Mutating an antibody Fv against a bacterial helix-turn-helix domain-containing protein

Target sequence: MEVTLLDINMSNINDVERWISLEEIAKHVGCSKDTIRAWIKKGTIPYHKVGRMYKFKISEVDAWIESGQSADADK

Starting Fv, with VH and VL each numbered sequentially: VH: DVQLVESGGGLVQPGGSRKLSCAASGFNYRLFEIHWVRQAPEKGLEWVAYISQDGDEKYYADTVKGRFTISRDNPKNTLFLQMTSLRSEDTAMYYCARAYRGGLYPLGRASVWGAGTTVTVSS VL: DIQLTQSPASLAVSLGQRVTISCRASESVYYNGNNLLQWYQQKPGQPPKLLIYAASRLQSGVPARFSGSGSGTDFSLNIHPVEEDDIAMYFCQQTVRNPLTFGGGTKLEIK

Predicted starting complex, target first:
Amino acid sequence: MEVTLLDINMSNINDVERWISLEEIAKHVGCSKDTIRAWIKKGTIPYHKVGRMYKFKISEVDAWIESGQSADADK
Amino acid sequence: DVQLVESGGGLVQPGGSRKLSCAASGFNYRLFEIHWVRQAPEKGLEWVAYISQDGDEKYYADTVKGRFTISRDNPKNTLFLQMTSLRSEDTAMYYCARAYRGGLYPLGRASVWGAGTTVTVSS
Amino acid sequence: DIQLTQSPASLAVSLGQRVTISCRASESVYYNGNNLLQWYQQKPGQPPKLLIYAASRLQSGVPARFSGSGSGTDFSLNIHPVEEDDIAMYFCQQTVRNPLTFGGGTKLEIK
């Protein structure tokens, strides 16, 4: 309980890049969750797997999109 | 190869009309806002307009509002600028530029630019 | 509208020297943890090229001798050491509020 409140405060104070969910990265990129899942299946989008969950860093995904690599993945 | 190519420029009389095109290739076009930016001879850069990824939101500089219309055709990877009621002040090199703007980080940075197309408004 | 004032309007320096170009905004360009200010280079006869975004972040492929600093309303582009390839116009841009605006530009020449 107190640890949870400290974790929230530490996140705001430290400005640490958090790992975000598939739903959140889809919203960030401006595409459907199914598009993200297709990119994962092709192994092209940078992701991190934590157990059964896919997690993403905005900075890594943004760099991948800026490079133009996502055009090949989308096909 | 990430590329933007403008076309449709040329000489036009005051009061005339002209439609510019920008063809995109080598990247996932639908993920980007696209801008028109112009530069008059020997002058600085002036933002003209931009259009959202899906084309639903369009924004214009006051100097062109009501005269210019931006649009995009995502299946064809093409951006347009329809210009009407042209004035001598619209004489410029017109650039299209790709701006990535994630929903959590709306920066609008223009990372890739075309080479431009020139519009000259002269009687 | 947010006005961006660049200084100097032009300058000439020797190879290897340090150049500092200033951009001052009439209103803060800070939004949600970032200063929404970019720097562009434009060589003669070419389109602009992005150098710096979010005030201080180096665009991919840009040499580390370019750097950006500042916050709120006062920003600088720094070039050190200056090379012959740096002969260009330099523009700042804010993207925090419509209309998007550019600074007036700074012309860099080599003596």

All structures and binding effects here are model predictions, and experiments might show something different.

Round 1. VH p.Arg30Ile and p.Leu104Ile are made together. Arg30, in CDR-H1, forms a salt bridge with target Asp74, while Leu104, in CDR-H3, lies against target His28 and Ile58 and hydrogen-bonds to His28 through its backbone. Predicted binding is reduced, and the starting design remains the baseline. The variant cannot be placed on the target with confidence. Losing the charge pair or branching the side chain close to the loop backbone could each be responsible.

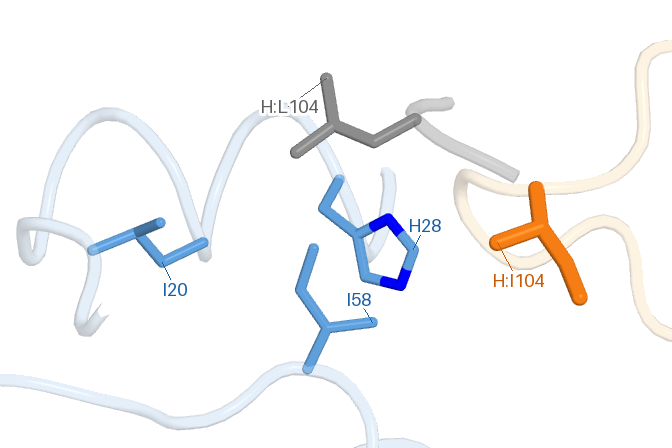
VH p.Leu104Ile overlaid on the baseline pose near target Ile20, His28 and Ile58, with the old side chain gray, the new one orange and target residues blue. The close-ups each come from a single predicted structure, whose polar contacts are dashed; only those that persist from model to model count as bonds in the text.

Round 2. VH p.Tyr100Arg and p.Tyr105Thr both fall in CDR-H3. Tyr100 hydrogen-bonds to target Asp62 and rests on Asp62 and Ile65, whereas Tyr105 only grazes target His28. Predicted affinity is higher, so both mutations enter the baseline. Arg100 keeps the Ile65 contact and hydrogen-bonds to the backbone of target His28 and Val29. Thr105 lightly touches His28, Ile58 and Asp62. A long cationic side chain plausibly suits this partly acidic surface, but the two contributions cannot be separated.

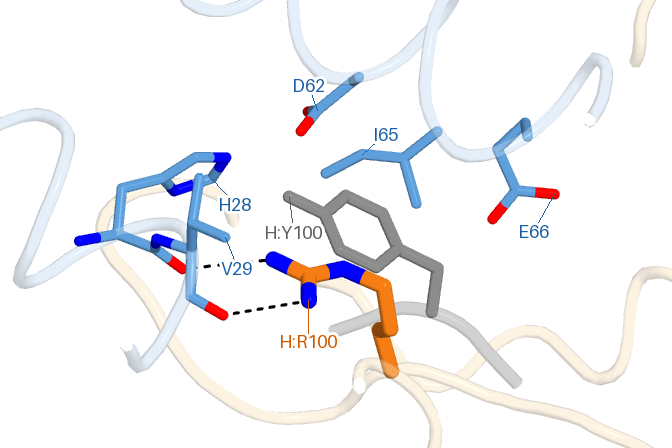
VH p.Tyr100Arg with target His28, Val29, Asp62, Ile65 and Glu66.

Round 3. VH p.Gly103Tyr adds a ring at a CDR-H3 position that now only brushes target Lys27 and His28. The variant is expected to be a stronger binder and becomes the baseline. Tyr103 packs against both residues, hydrogen-bonds to Lys27 and makes backbone hydrogen bonds with His28. Nearby, VH Arg100 trades its bonds to the target backbone for a salt bridge with Asp62, and VH Thr105 settles against His28 and hydrogen-bonds to Asp62. The tyrosine probably helps both directly and by seating the loop.

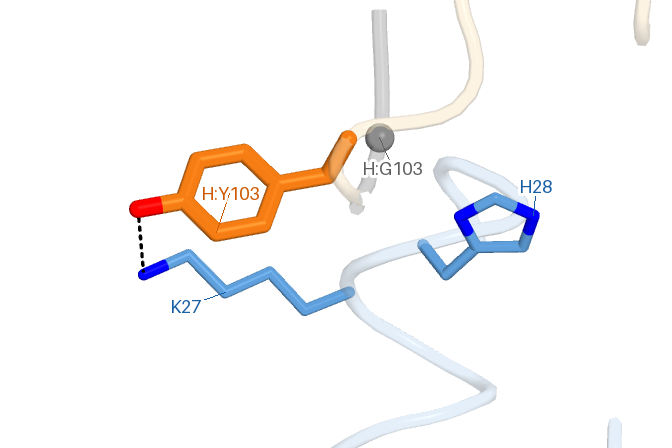
VH p.Gly103Tyr with target Lys27 and His28.

Round 4. VH p.Asn28Tyr changes a CDR-H1 residue that rests on target Ser70 and hydrogen-bonds to its backbone and to Asp74. Predicted affinity is lower, and Asn28 stays. Tyr28 reaches target Trp39, Ser70 and Asp74 and still bonds to Asp74, but the Ser70 hydrogen bond disappears. VH Arg30 also loses its Asp74 salt bridge, and VH Leu31 its contact with Trp39. The ring seems to gain its contacts at its neighbours' expense.

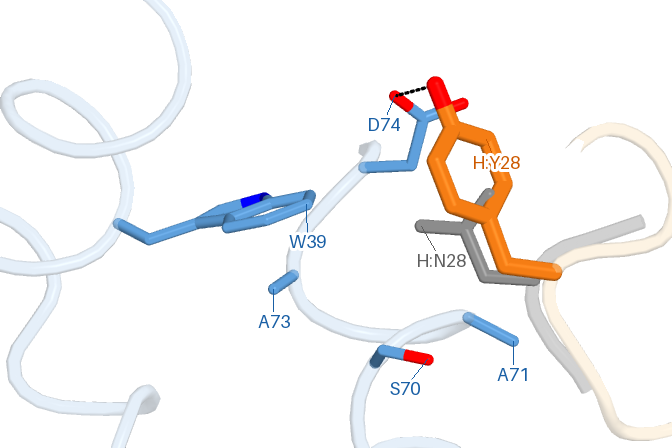
VH p.Asn28Tyr with target Trp39, Ser70, Ala71, Ala73 and Asp74.

Round 5. VH p.Tyr103Phe removes just the hydroxyl from the residue that lies against target Lys27 and His28 and hydrogen-bonds to both. Predicted binding is greatly reduced, so the baseline keeps tyrosine. No reliable pose emerges. The hydroxyl's likely bond to Lys27 may matter, although it cannot fully explain so large an effect, since earlier designs with glycine here do find a pose.

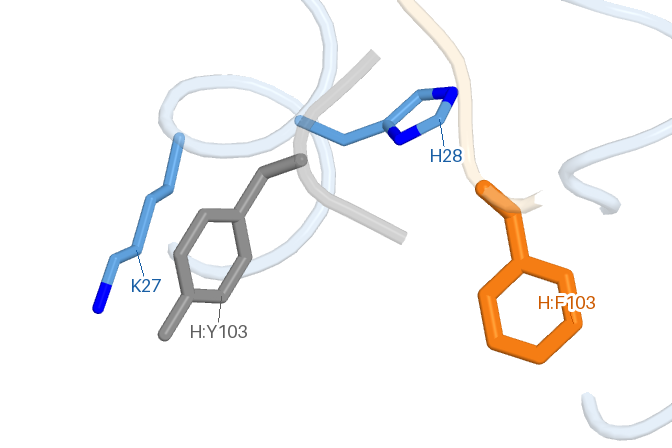
VH p.Tyr103Phe overlaid on the baseline pose beside target Lys27 and His28.

Round 6. VH p.Leu104Tyr enlarges the CDR-H3 residue that contacts target His28 and Ile58 and bonds to His28 through its backbone. Predicted binding is improved, and the mutation is carried forward. Tyr104 preserves those interactions and extends to target Ile20 and Glu24. Its ring probably covers more of this hydrophobic patch, with a polar tip that tolerates the acidic edge.

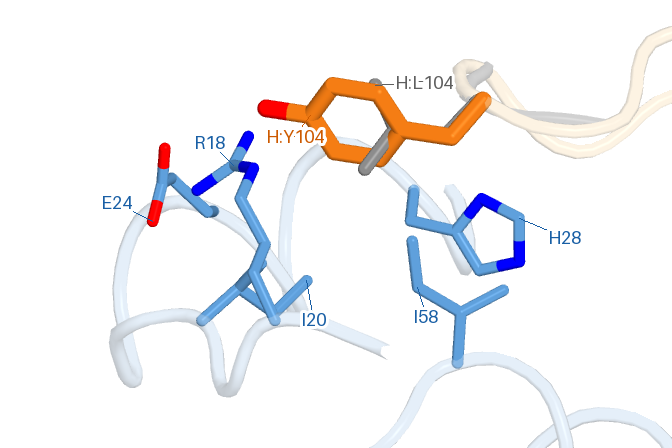
VH p.Leu104Tyr with target Arg18, Ile20, Glu24, His28 and Ile58.

Round 7. VH p.Phe32Asp in CDR-H1 is paired with p.Ser111Val in CDR-H3. Phe32 sits against target Ile65 and Glu66, and Ser111 hydrogen-bonds to Glu66. A much weaker binder is expected, and neither mutation is kept. The model finds no dependable binding arrangement. Aspartate would put a negative charge near Glu66 in place of a hydrophobic ring, and valine has no hydroxyl to offer, so either could be at fault.

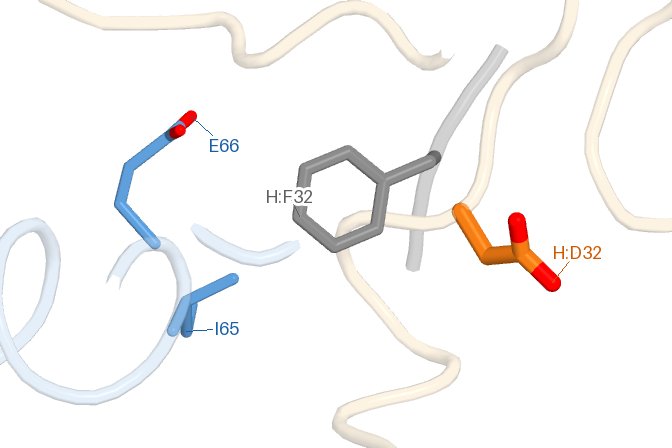
VH p.Phe32Asp overlaid on the baseline pose beside target Ile65 and Glu66.

Round 8. VH p.Gly102Met and p.Arg109Lys alter CDR-H3, where Gly102 skims target His28 and Arg109 forms a salt bridge with target Glu66. Predicted affinity is far lower, and the baseline stands. Met102 packs against target His28, Asp62 and Ile65, while Lys109 hardly reaches Glu66. VH Arg100 leaves its Asp62 salt bridge for the backbone of target Val29, and VH Leu31 and Gln53 lose their Val29 contacts. Methionine may crowd Arg100, though this pair alone cannot establish that.

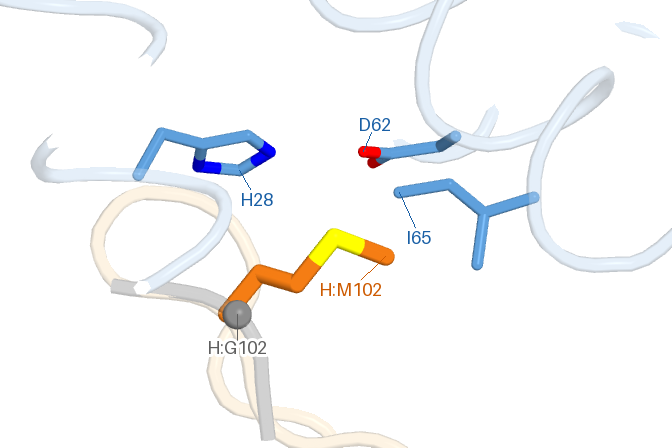
VH p.Gly102Met with target His28, Asp62 and Ile65.

Round 9. VH p.Phe27Thr accompanies p.Tyr103Trp. Phe27, in CDR-H1, lightly touches target Gly68 and Ala71, and Tyr103 packs and hydrogen-bonds at target Lys27 and His28. Predicted binding is sharply reduced, and both are discarded. Trp103 retains the packing and backbone bonds but lacks the hydrogen bond to Lys27. Thr27 grazes only Ala71, and VH Gln53, in CDR-H2, loses its bond to the target Val29 backbone. The missing Lys27 bond echoes round 5, but removing Phe27 might also unsettle CDR-H1.

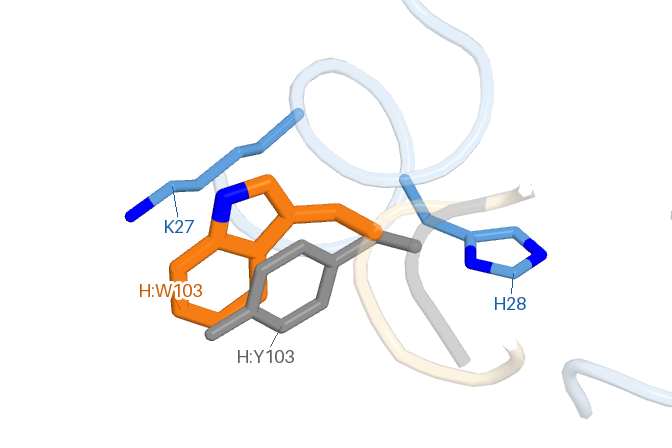
VH p.Tyr103Trp with target Lys27 and His28.

Round 10. VH p.Gly102Leu and p.Tyr103Gln replace adjacent residues, the glycine that skims target His28 and the tyrosine that engages Lys27 and His28. This variant is expected to bind far more weakly, so the baseline is retained. Leu102 finds no lasting contact, and Gln103 only brushes target His28 and Ile58. VH Tyr104 loses target Ile20 and Glu24, and VH Gln53 loses Val29. The loop tip appears to loosen, through either mutation or both.

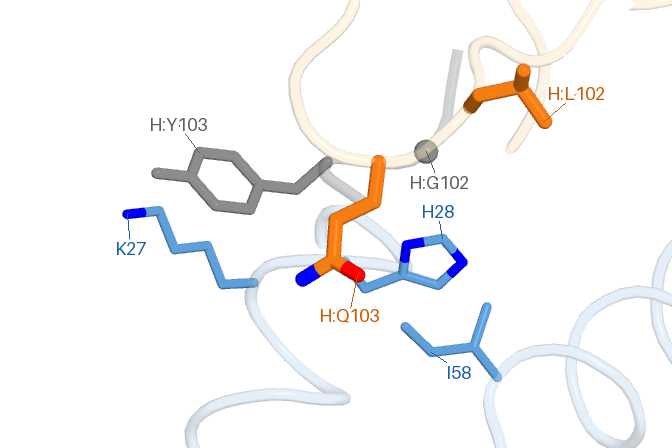
VH p.Tyr103Gln and p.Gly102Leu with target Lys27, His28 and Ile58.

Round 11. VH p.Arg98Ile is combined with p.Gly102Tyr in CDR-H3. Arg98 holds target Glu66 by a salt bridge and a hydrogen bond to its backbone, while Gly102 has only slight contact with target His28. Predicted affinity is much lower, and neither is adopted. The pose is too uncertain to assign contacts. Isoleucine cannot supply arginine's polar interactions, and a ring at 102 may not fit the loop.

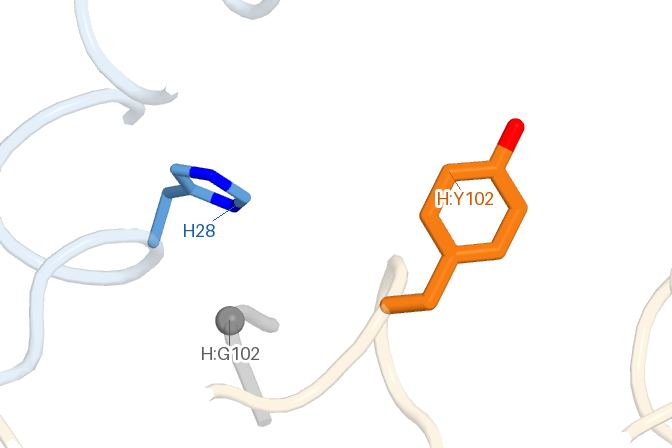
VH p.Gly102Tyr overlaid on the baseline pose near target His28.

Round 12. VH p.Gly102Asn is the sole change, at the glycine that skims target His28. The result is expected to be a weaker binder, and glycine stays. Asn102 packs against His28 and hydrogen-bonds to target Asp62, but the pose shifts. As in round 8, VH Arg100 abandons Asp62 for target Val29, which VH Leu31 and Gln53 lose. Every substitution at 102 has come with lower predicted affinity, suggesting that the loop needs glycine's small size or backbone freedom.

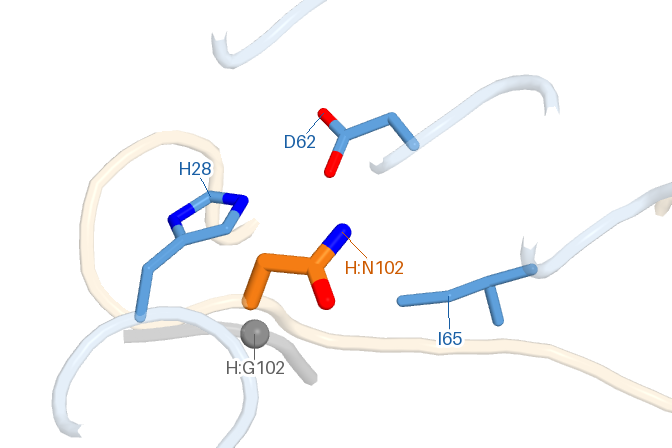
VH p.Gly102Asn with target His28, Asp62 and Ile65.

Round 13. VH p.Gly26Thr changes a CDR-H1 residue in faint contact with target Gly68 and Ala71. Predicted binding is reduced, leaving the baseline in place. Thr26 makes the same faint contacts, while VH Gln53 loses its hydrogen bond to the target Val29 backbone. The local contacts do not explain the result, though a branched residue might strain the loop.

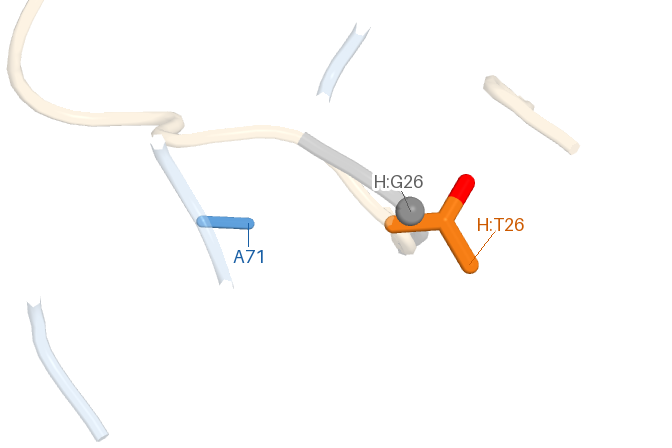
VH p.Gly26Thr with target Ala71.

Round 14. VH p.Arg109Lys now appears alone, replacing the arginine that forms a salt bridge with target Glu66. Predicted binding is essentially unchanged, and the baseline keeps arginine. Lys109 scarcely contacts Glu66, so this bridge seems dispensable, perhaps because VH Arg98 and Ser111 also hold that residue. This points to Met102 as the likelier cause of the loss in round 8.

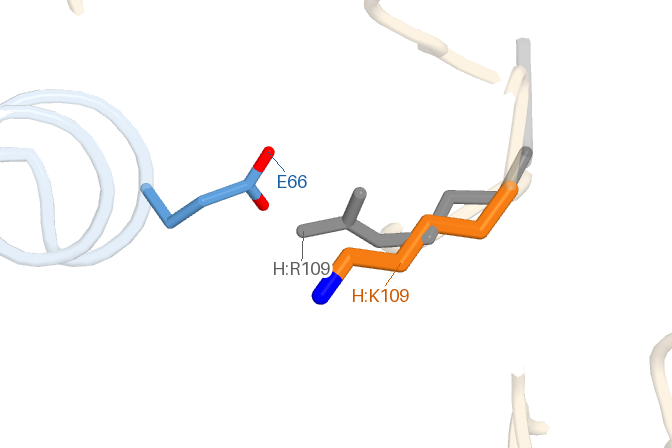
VH p.Arg109Lys with target Glu66.

Round 15. VH p.Asp56Thr comes with p.Tyr103Gly. Asp56, in CDR-H2, has no persistent target contact, whereas Tyr103 packs and hydrogen-bonds at target Lys27 and His28. Predicted affinity falls steeply, and both mutations are dropped. Thr56 likewise stays clear of the target, Gly103 only grazes Lys27 and His28, and the pose shifts, with VH Arg100 gaining a hydrogen bond to His28. Given round 3, losing the tyrosine is the probable cause, although Thr56 is not tested alone.

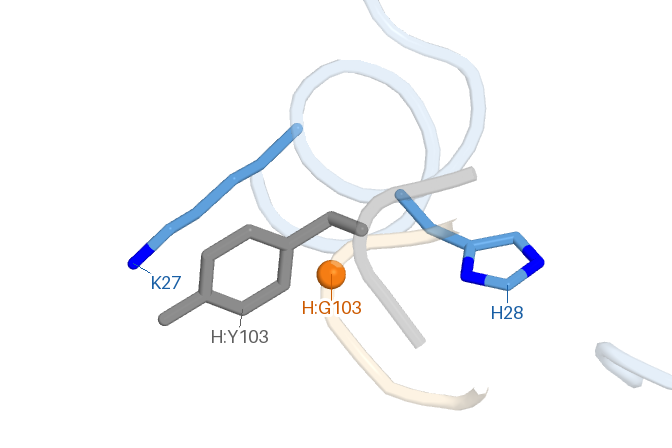
VH p.Tyr103Gly with target Lys27 and His28.

The best design is the baseline from round 6, carrying VH p.Tyr100Arg, p.Gly103Tyr, p.Leu104Tyr and p.Tyr105Thr, with VL unaltered. Its interface is confidently modelled, and its predicted affinity is far higher than that of the starting Fv.

Final Fv: VH: DVQLVESGGGLVQPGGSRKLSCAASGFNYRLFEIHWVRQAPEKGLEWVAYISQDGDEKYYADTVKGRFTISRDNPKNTLFLQMTSLRSEDTAMYYCARARRGYYTPLGRASVWGAGTTVTVSS VL: DIQLTQSPASLAVSLGQRVTISCRASESVYYNGNNLLQWYQQKPGQPPKLLIYAASRLQSGVPARFSGSGSGTDFSLNIHPVEEDDIAMYFCQQTVRNPLTFGGGTKLEIK

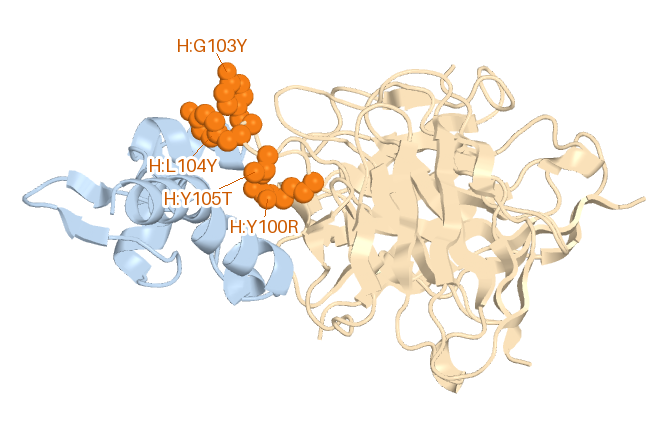
The whole final complex, with the target pale blue, the binder pale orange and side chains that differ from the start as orange spheres.

The predictions favor a VH CDR-H3 that grips target His28 and its surroundings. Position 103 wants tyrosine, which offers both a ring and a hydrogen bond to target Lys27, and a second tyrosine at 104 covers target Ile20, Glu24 and Ile58. The target's acidic residues suit cations and hydroxyls: VH Arg100 and Thr105 meet Asp62, while VH Arg98 and Ser111 meet Glu66, though these are changed only in pairs. VH 109 accepts arginine or lysine.

In CDR-H1, the favored design keeps hydrophobic VH Leu31 and Phe32 against target Ile65, and compact, polar VH Asn28 with cationic Arg30 at target Asp74. The predictions argue against replacing VH Gly102 or Tyr103, putting threonine at VH 26, or stripping away the partners of target Glu66. They also disfavor added bulk that, like tyrosine at VH 28, makes new contacts while displacing established ones.